Engineer: The target is an MpsC domain-containing protein from Bacillota, possibly just one domain of it, and the design is a 65-residue minibinder.

Target: MANLTAGEWKQDILRIYNAINKQIFNVGVKQQKVDFVGNKIVIISLNGRVPVLKLLDEAYPQSTRQLDYLLFQVFKREIKAALERQFQLNIVAILKDYDAETEFSGTIVVLDRDVEDYLKELSELR

Starting binder: MKSIRERLEANGFKVVPFSYFNSDGSKMVGVYPEDGDDDDYVYVNVSDDSISDESLKLLLAFRIR

Here is the predicted structure of the unmutated complex.
């Protein structure tokens, strides 16, 4: 009987992240990492800038930043629903930001319990 | 022209056999952290030939301890 490892669960989380990110932004993720920190899932990734927003960034940075914020609300809603449904998580909050100049994206998923407790439960389901 | 895997290895990163496919068919490959002894991999999209060497160097920023 194979138990779910932290590494395997991190891959499943990232697969969900990448699917939602592609659906909303239609650009690929270049690099990414997941860290489990207490009751938080921390996702850092290098996400390609949406080309139409990149064209506008220099001339209209306030407008593209506001569009980013609106798109992040959609992203947070979609990933919360997907993670809760797939892994039976109770998510307290999701924080997300993006730095268009470096293409770094940060996402913090705050859970109601320690990530390791959820991992044990998922491993028992097999 | 070198693949992303070859460029990763040339820069001293150890590519591990852990990988997964995204729904769009692109492949994410695990890269060992410098200490190499845990499941704390950084994943790189090896289907994206446009990733610059500068971006590959950012892998070190993901694992700083």
């Amino acid at each position: 009987m194979a138990n779910l490892t932290a590494g395997e669960w991190k891959q499943d989380i990232l697969r969900i992240y990448n699917a939602i990110n592609k659906q909303i932004f239609n650009v690929g993720v270049k690099q990414q990492k997941v860290d489990f920190v207490g009751n938080k899932i921390v996702i850092i990734s290098l996400n390609g800038r949406v080309p139409v927003l990149k064209l506008l960034d220099e001339a209209y940075p306030q407008s593209t930043r506001q569009l980013d914020y609106l798109l992040f609300q959609v992203f947070k809603r979609e990933i919360k629903a997907a993670l809760e449904r797939q892994f039976q998580l109770n998510i307290v909050a999701i924080l997300k930001d993006y730095d268009a100049e470096t293409e770094f994206s940060g996402t913090i998923v705050v859970l109601d319990r320690d990530v390791e407790d959820y991992l044990k439960e998922l491993s028992e389901l097999r | 022209m070198k693949s992303i895997r070859e460029r990763l290895e040339a820069n001293g990163f150890k590519v591990v056999p852990f990988s997964y496919f995204n729904s769009d068919g692109s492949k994410m490959v695990g890269v060992y952290p410098e200490d190499g002894d845990d499941d704390d991999y950084v994943y790189v999209n090896v289907s994206d030939d446009s990733i610059s060497d500068e971006s590959l160097k950012l892998l070190l920023a993901f694992r700083i301890r």

What is the site like?

Analyst: It spans a target helix carrying Gln11, Leu14, Arg15, Asn18 and Lys22, a strand running through Lys30 to Lys33, and a hydrophobic patch of Ile44, Leu46 and Phe104. The binder's second strand lies against the helix, its fourth pairs with the strand, and its second helix covers the patch. All structures and binding changes here are computed, with no measurement to confirm them. Each round is compared with the template, the best design so far.

Engineer: What do Y41A and V42S do?

Analyst: Computed binding holds steady, so neither is kept. Binder loop position 41 only grazes target Lys33 either way. On the fourth strand, serine loosens valine's contact with that lysine, while binder Asp39 picks up target Ala6.

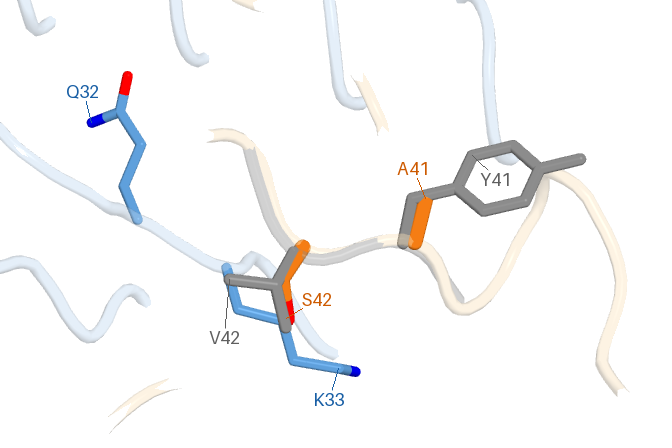
Y41A and V42S near target Gln32 and Lys33, with old side chains gray, new ones orange and target residues blue. Dashes in these pictures mark polar contacts in a single prediction; the text goes by what most predictions agree on, which may be fewer bonds.

Engineer: And I51V?

Analyst: Computed binding is about the same, and the template stays. Valine is a carbon shorter than isoleucine, but this loop residue still rests against target Lys30.

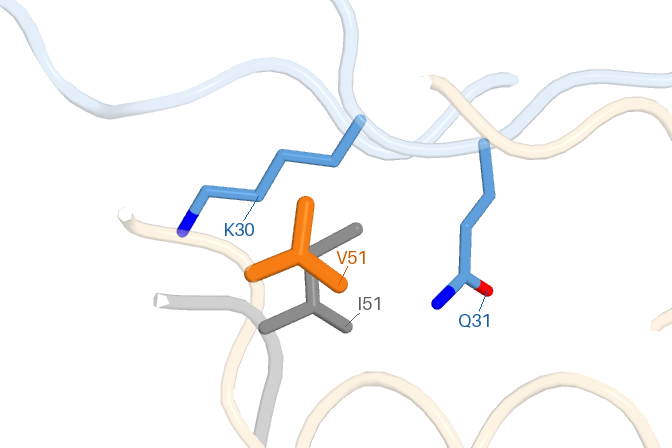
I51V beside target Lys30 and Gln31.

Engineer: What about I51L at the same spot?

Analyst: Again computed binding stays level, and the mutation is dropped. Leucine has no lasting contact with target Lys30, while binder Tyr20 loses target Leu14 and binder Phe62 loses target Gln32. The loop's contact with the lysine appears dispensable.

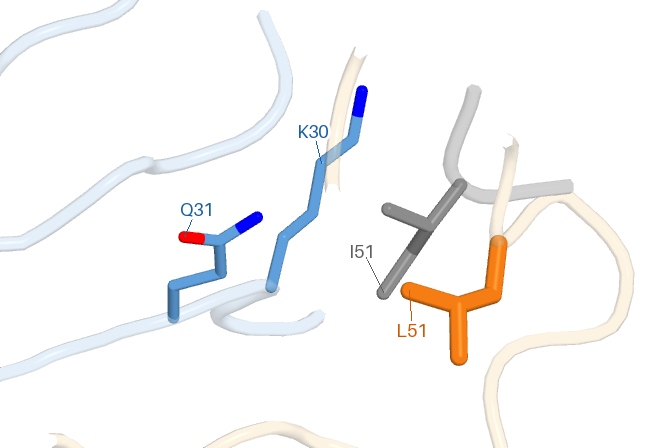
I51L beside target Lys30 and Gln31.

Engineer: How do D24E and V42E fare?

Analyst: Computed binding goes down sharply, so both are discarded. In the template, loop residue Asp24 forms a salt bridge with target Lys22, and binder Val42 leans on target Lys33. Glutamate might seem suited to either lysine, but the variant cannot be placed reliably on the target, leaving the cause unresolved.

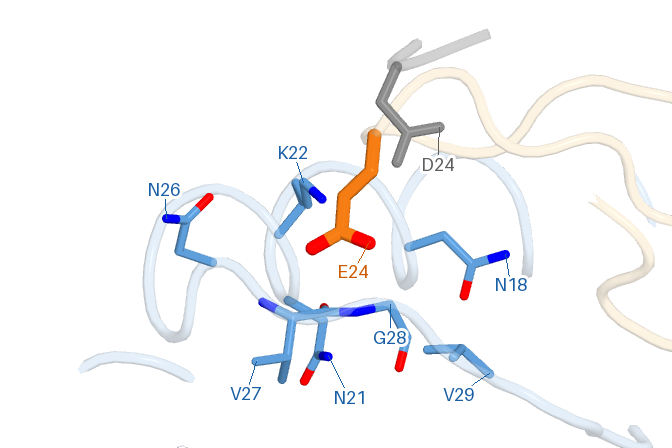
D24E, with the variant laid onto the earlier design's pose, near target Asn18, Asn21 and Lys22.

Engineer: What happens with S19P and S50D?

Analyst: They leave computed binding essentially unchanged and are not adopted. On the binder's second strand, position 19 only brushes target Gln11 as serine or proline, though binder Phe18 gains a backbone hydrogen bond to that glutamine. Binder loop position 50 has no consistent partner before or after.

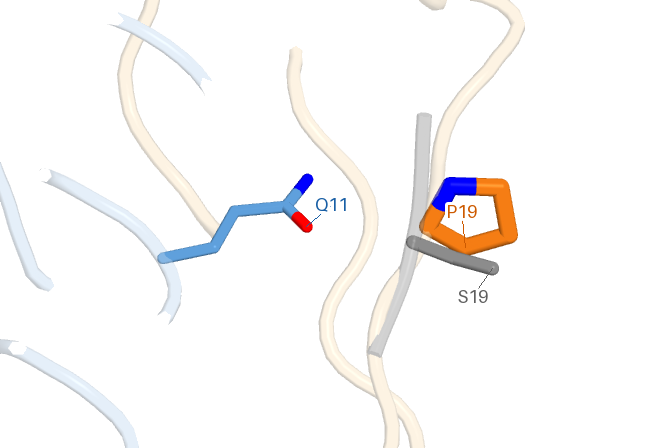
S19P near target Gln11.

Engineer: And F18T with Y20T?

Analyst: Computed binding goes down, and the template stands. Its second strand sets Phe18 against target Gln11, while its Tyr20 covers target Gln11, Leu14 and Arg15 and hydrogen-bonds to target Gln32. The variant's placement is uncertain. Threonines are probably too small to cover the helix as the rings do, but either mutation could be responsible.

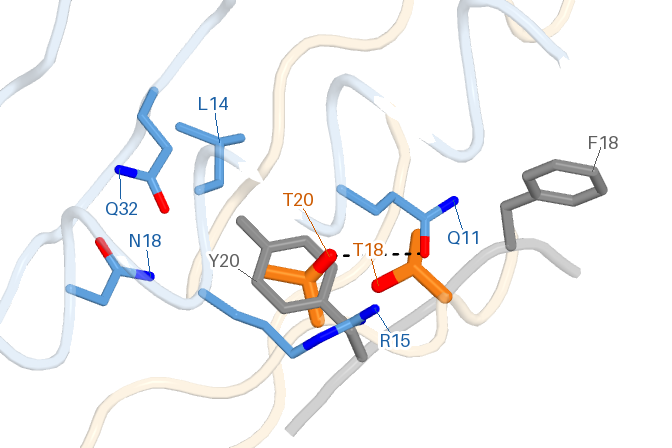
F18T and Y20T by target Gln11, Leu14, Arg15 and Gln32.

Engineer: What comes of S55Q and L58S?

Analyst: There is no real shift in computed binding, so neither carries forward. Both sit on the binder's second helix. Its Gln55 trades a backbone hydrogen bond to target Gln31 for contact with target Leu46 and a hydrogen bond to target Glu103. Its Ser58 largely gives up leucine's packing against target Leu46 and Phe104. A gain and a loss may be cancelling.

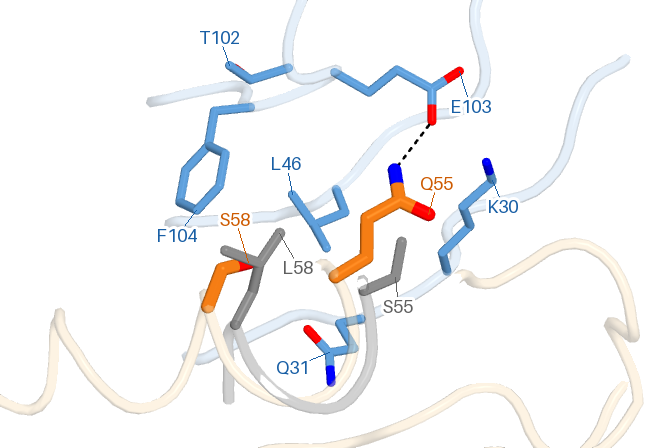
S55Q and L58S near target Gln31, Leu46, Glu103 and Phe104.

Engineer: How about V16L and A61K?

Analyst: Computed binding stays where it is, as does the template. Binder position 16, on the first strand, and position 61, on the second helix, make no sustained target contact in either form, which probably explains the indifference.

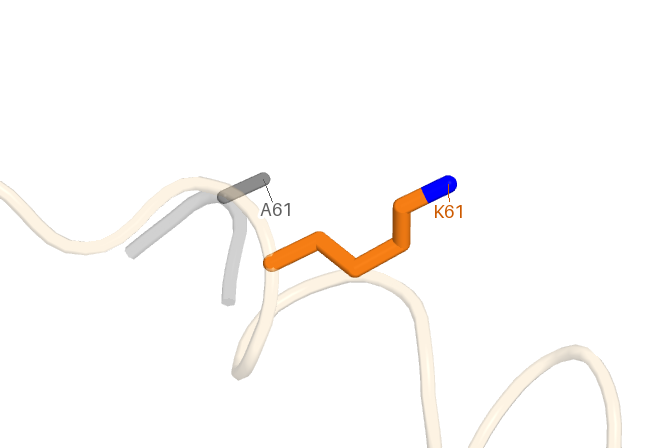
A61K, with no target residue close enough to be drawn.

Engineer: What do L59W and F62E give?

Analyst: Computed binding goes down a long way, and both are left behind. On the template's second helix, Leu59 touches target Gln31, and Phe62 nestles among target Gln31, Gln32, Lys33, Ile44, Ser45 and Phe104. No dependable arrangement emerges for the variant. Burying a charge in that partly hydrophobic spot could be costly, and the bulky tryptophan might not fit.

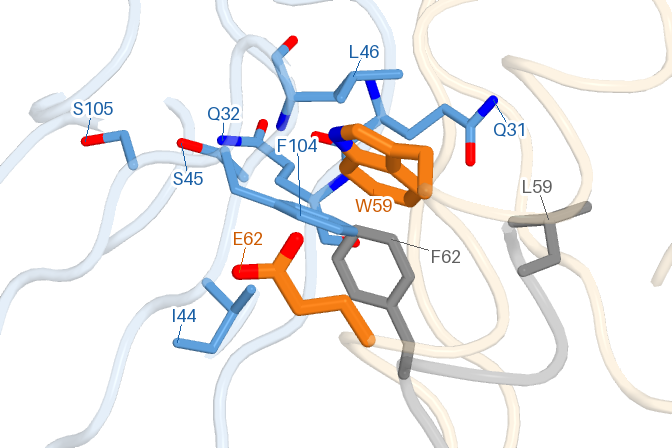
L59W and F62E, with the variant laid onto the earlier design's pose, near target Gln31, Ile44, Leu46 and Phe104.

Engineer: And S23M with N45Y?

Analyst: With that pair computed binding goes down, so neither stays. Binder Ser23, in a loop, merely skims target Ala19. Binder Asn45, on the fourth strand, hydrogen-bonds to the backbone of target Val29 and pairs backbone to backbone with target Lys30. Losing asparagine's compact polar group is a plausible cause, but the mutations are not separated and the new contacts are uncertain.

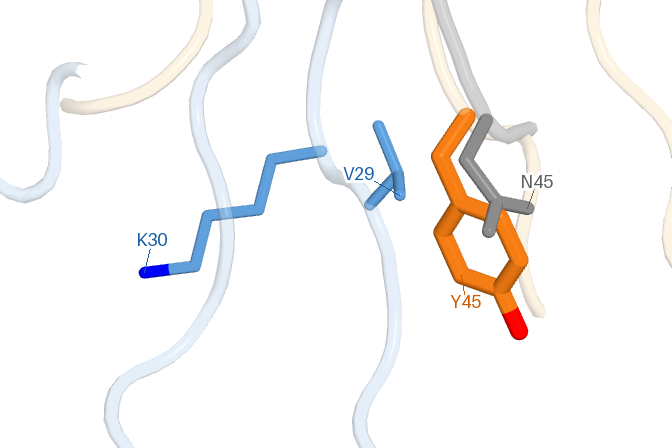
N45Y beside target Val29 and Lys30.

Engineer: What about N22H and I51L?

Analyst: Computed binding goes down, and the template is retained. Its Asn22, on the second strand, lies against target Asn18 and hydrogen-bonds to it. Since I51L alone is neutral, N22H is the likelier cause. The larger ring may not reproduce that amide pairing, though the variant's position is too uncertain to tell.

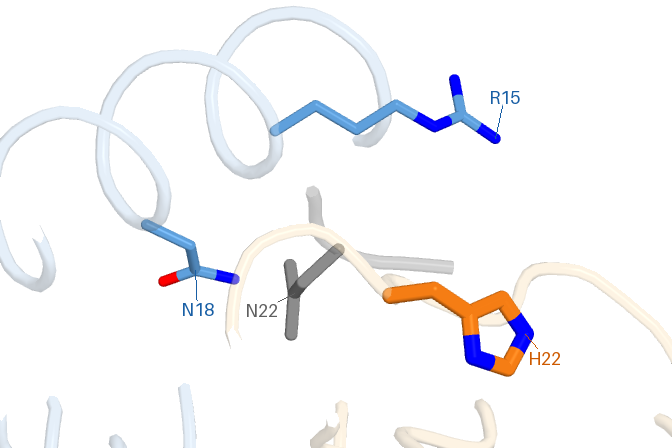
N22H near target Arg15 and Asn18.

Engineer: How does D40E with Y43S turn out?

Analyst: It sends computed binding down and is set aside. Binder loop residue Asp40 forms salt bridges with target Lys10 and Lys33, close to the like charge of target Asp35. Binder Tyr43, on the fourth strand, hydrogen-bonds to target Gln11, packs against target Leu14 and pairs with the backbone of target Gln32. Serine probably cannot reach the helix, but without a trustworthy model of the complex, glutamate may share the blame.

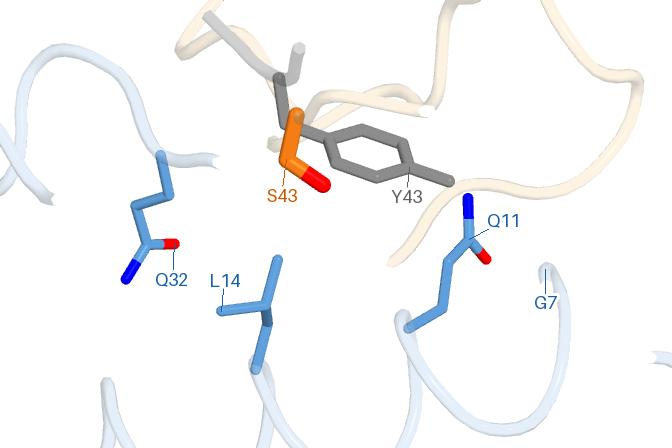
Y43S near target Gly7, Gln11, Leu14 and Gln32.

Engineer: And Y20R with N45Y?

Analyst: Computed binding goes down steeply, so the template holds. The pair replaces both the ring against target Leu14 and the asparagine bonded to target Val29, and no clear binding mode is predicted. Arginine might be repelled by target Arg15, although its share of the loss is not isolated.

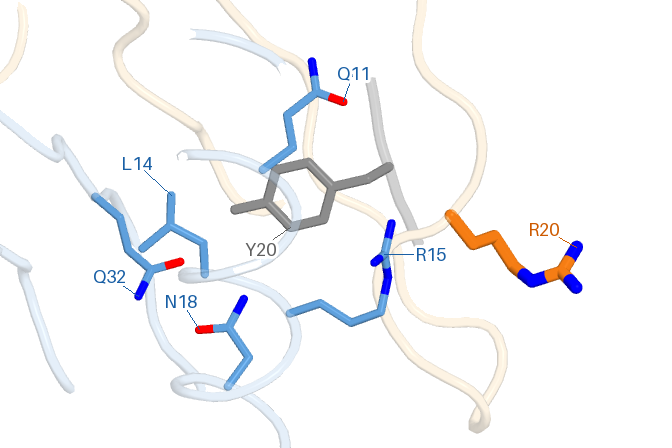
Y20R by target Gln11, Leu14, Arg15 and Gln32.

Engineer: What do Y20F and V42S do?

Analyst: Computed binding goes up, and both enter the template. Binder Phe20 still covers target Gln11, Leu14 and Arg15 but lacks the hydroxyl for the hydrogen bond to target Gln32. Binder Ser42 retains contact with target Lys33. The ring therefore seems to matter more than its hydroxyl. V42S gives no gain alongside Y41A, which hints at Y20F as the cause, but the contacts do not explain the rise.

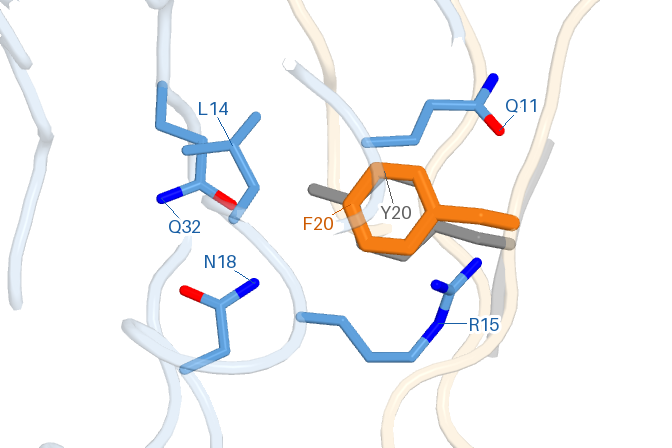
Y20F by target Gln11, Leu14, Arg15 and Gln32.

Engineer: What about S55Q on its own?

Analyst: Computed binding goes up, making this the new template. Binder Gln55 keeps serine's backbone hydrogen bond to target Gln31, adds hydrogen bonds to target Lys30 and Glu103, and lies against target Leu46. Its longer reach and an amide that both donates and accepts appear to suit this polar rim. That fits the idea that L58S offsets its benefit in the earlier pairing.

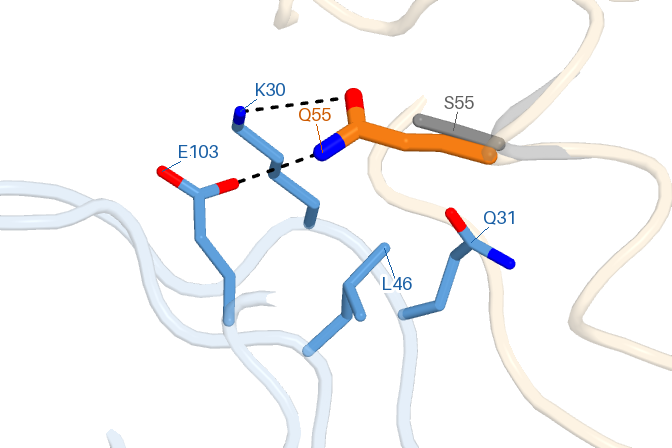
S55Q among target Lys30, Gln31, Leu46 and Glu103.

Engineer: And I64L?

Analyst: Here computed binding goes down, so isoleucine stays. In the binder's terminal loop, Ile64 rests on target Asp35, whereas leucine finds no steady partner. Binder Ser42 also loses target Lys33. Binder Phe18 gains contact with target Gly7, Glu8 and Gln11, apparently without making up the difference.

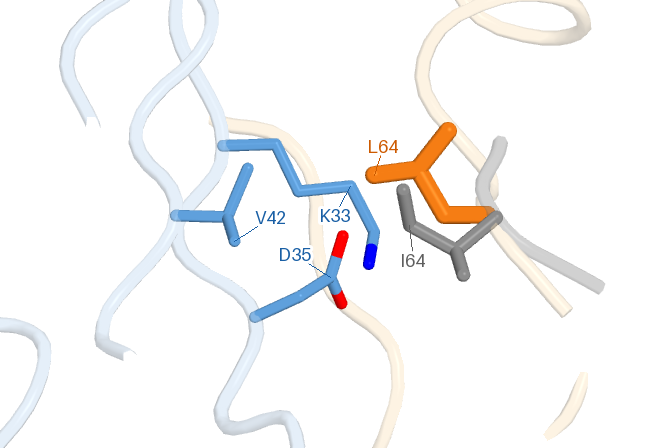
I64L near target Lys33, Asp35 and Val42.

Engineer: What happens with F62M and I64L together?

Analyst: Computed binding goes up, and both are carried forward. Binder Met62 keeps the ring's contacts with target Gln31 through Lys33 and Ile44 through Leu46, but not Phe104. Binder Leu64 now touches target Asp35, while binder Gln55 loses its hydrogen bond to target Lys30. Because I64L alone is unfavorable on the same template, F62M makes the difference in this pairing. Flexible methionine may settle better against the strands and let the nearby leucine seat.

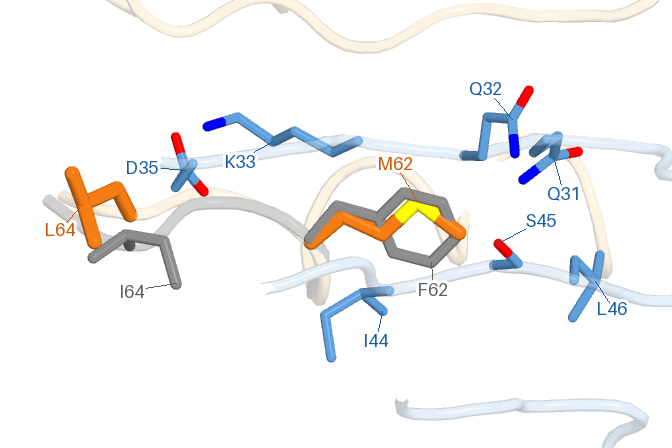
F62M and I64L near target Gln31, Lys33, Asp35, Ile44 and Leu46.

Engineer: How do F18K and S19P fare?

Analyst: Computed binding goes down heavily, and neither is kept. Binder Ser19 now has a backbone hydrogen bond to target Gln11, which disappears with proline. Binder position 18 only grazes that glutamine either way, and binder Tyr43 gains packing against it. Proline is tolerated in the earlier round, where serine lacks that bond, so its cost may depend on the template. The lysine could also be responsible.

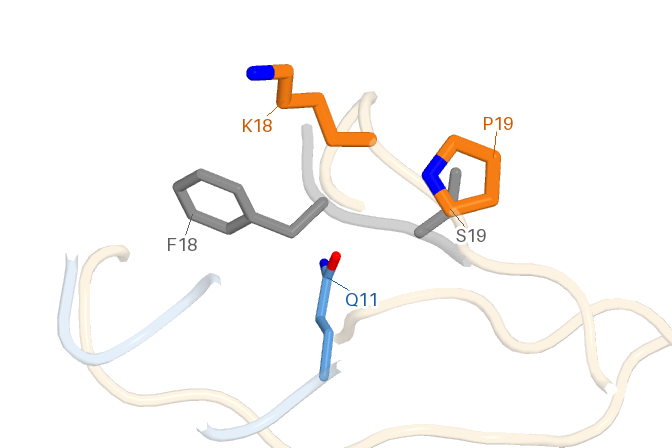
F18K and S19P near target Gln11.

Engineer: Which design is best overall?

Analyst: The one carrying Y20F, V42S, S55Q, F62M and I64L. Its computed binding is far above the starting design's, and its interface is predicted with confidence.

Final binder: MKSIRERLEANGFKVVPFSFFNSDGSKMVGVYPEDGDDDDYSYVNVSDDSISDEQLKLLLAMRLR

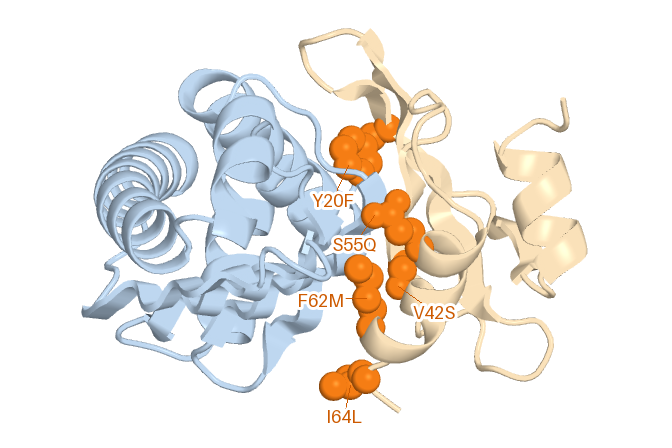
The whole final complex, with the target pale blue, the binder pale orange and side chains that differ from the start as orange spheres.

Engineer: So what does this target want from a binder?

Analyst: Along the target helix, the predictions favor aromatic rings at binder positions 20 and 43, both against target Leu14, with no hydroxyl needed at 20. They also favor keeping short polar partners: binder Asn22 for target Asn18, Asp24 for target Lys22, and Asn45 for the backbone of target Val29, beside the paired strands.

Over the hydrophobic patch, they favor binder Met62 together with Leu64, probably leucine at 58, and Gln55 reaching target Glu103. Binder positions 16, 41, 50, 51 and 61 tolerate the substitutions tried, and 42 accepts serine.

They disfavor shrinking the binder's helix-facing rings, arginine at 20, histidine at 22, tyrosine at 45, and the pairs D24E with V42E, L59W with F62E, and F18K with S19P. Those warnings come from paired mutations, so the blame on any single residue remains an inference.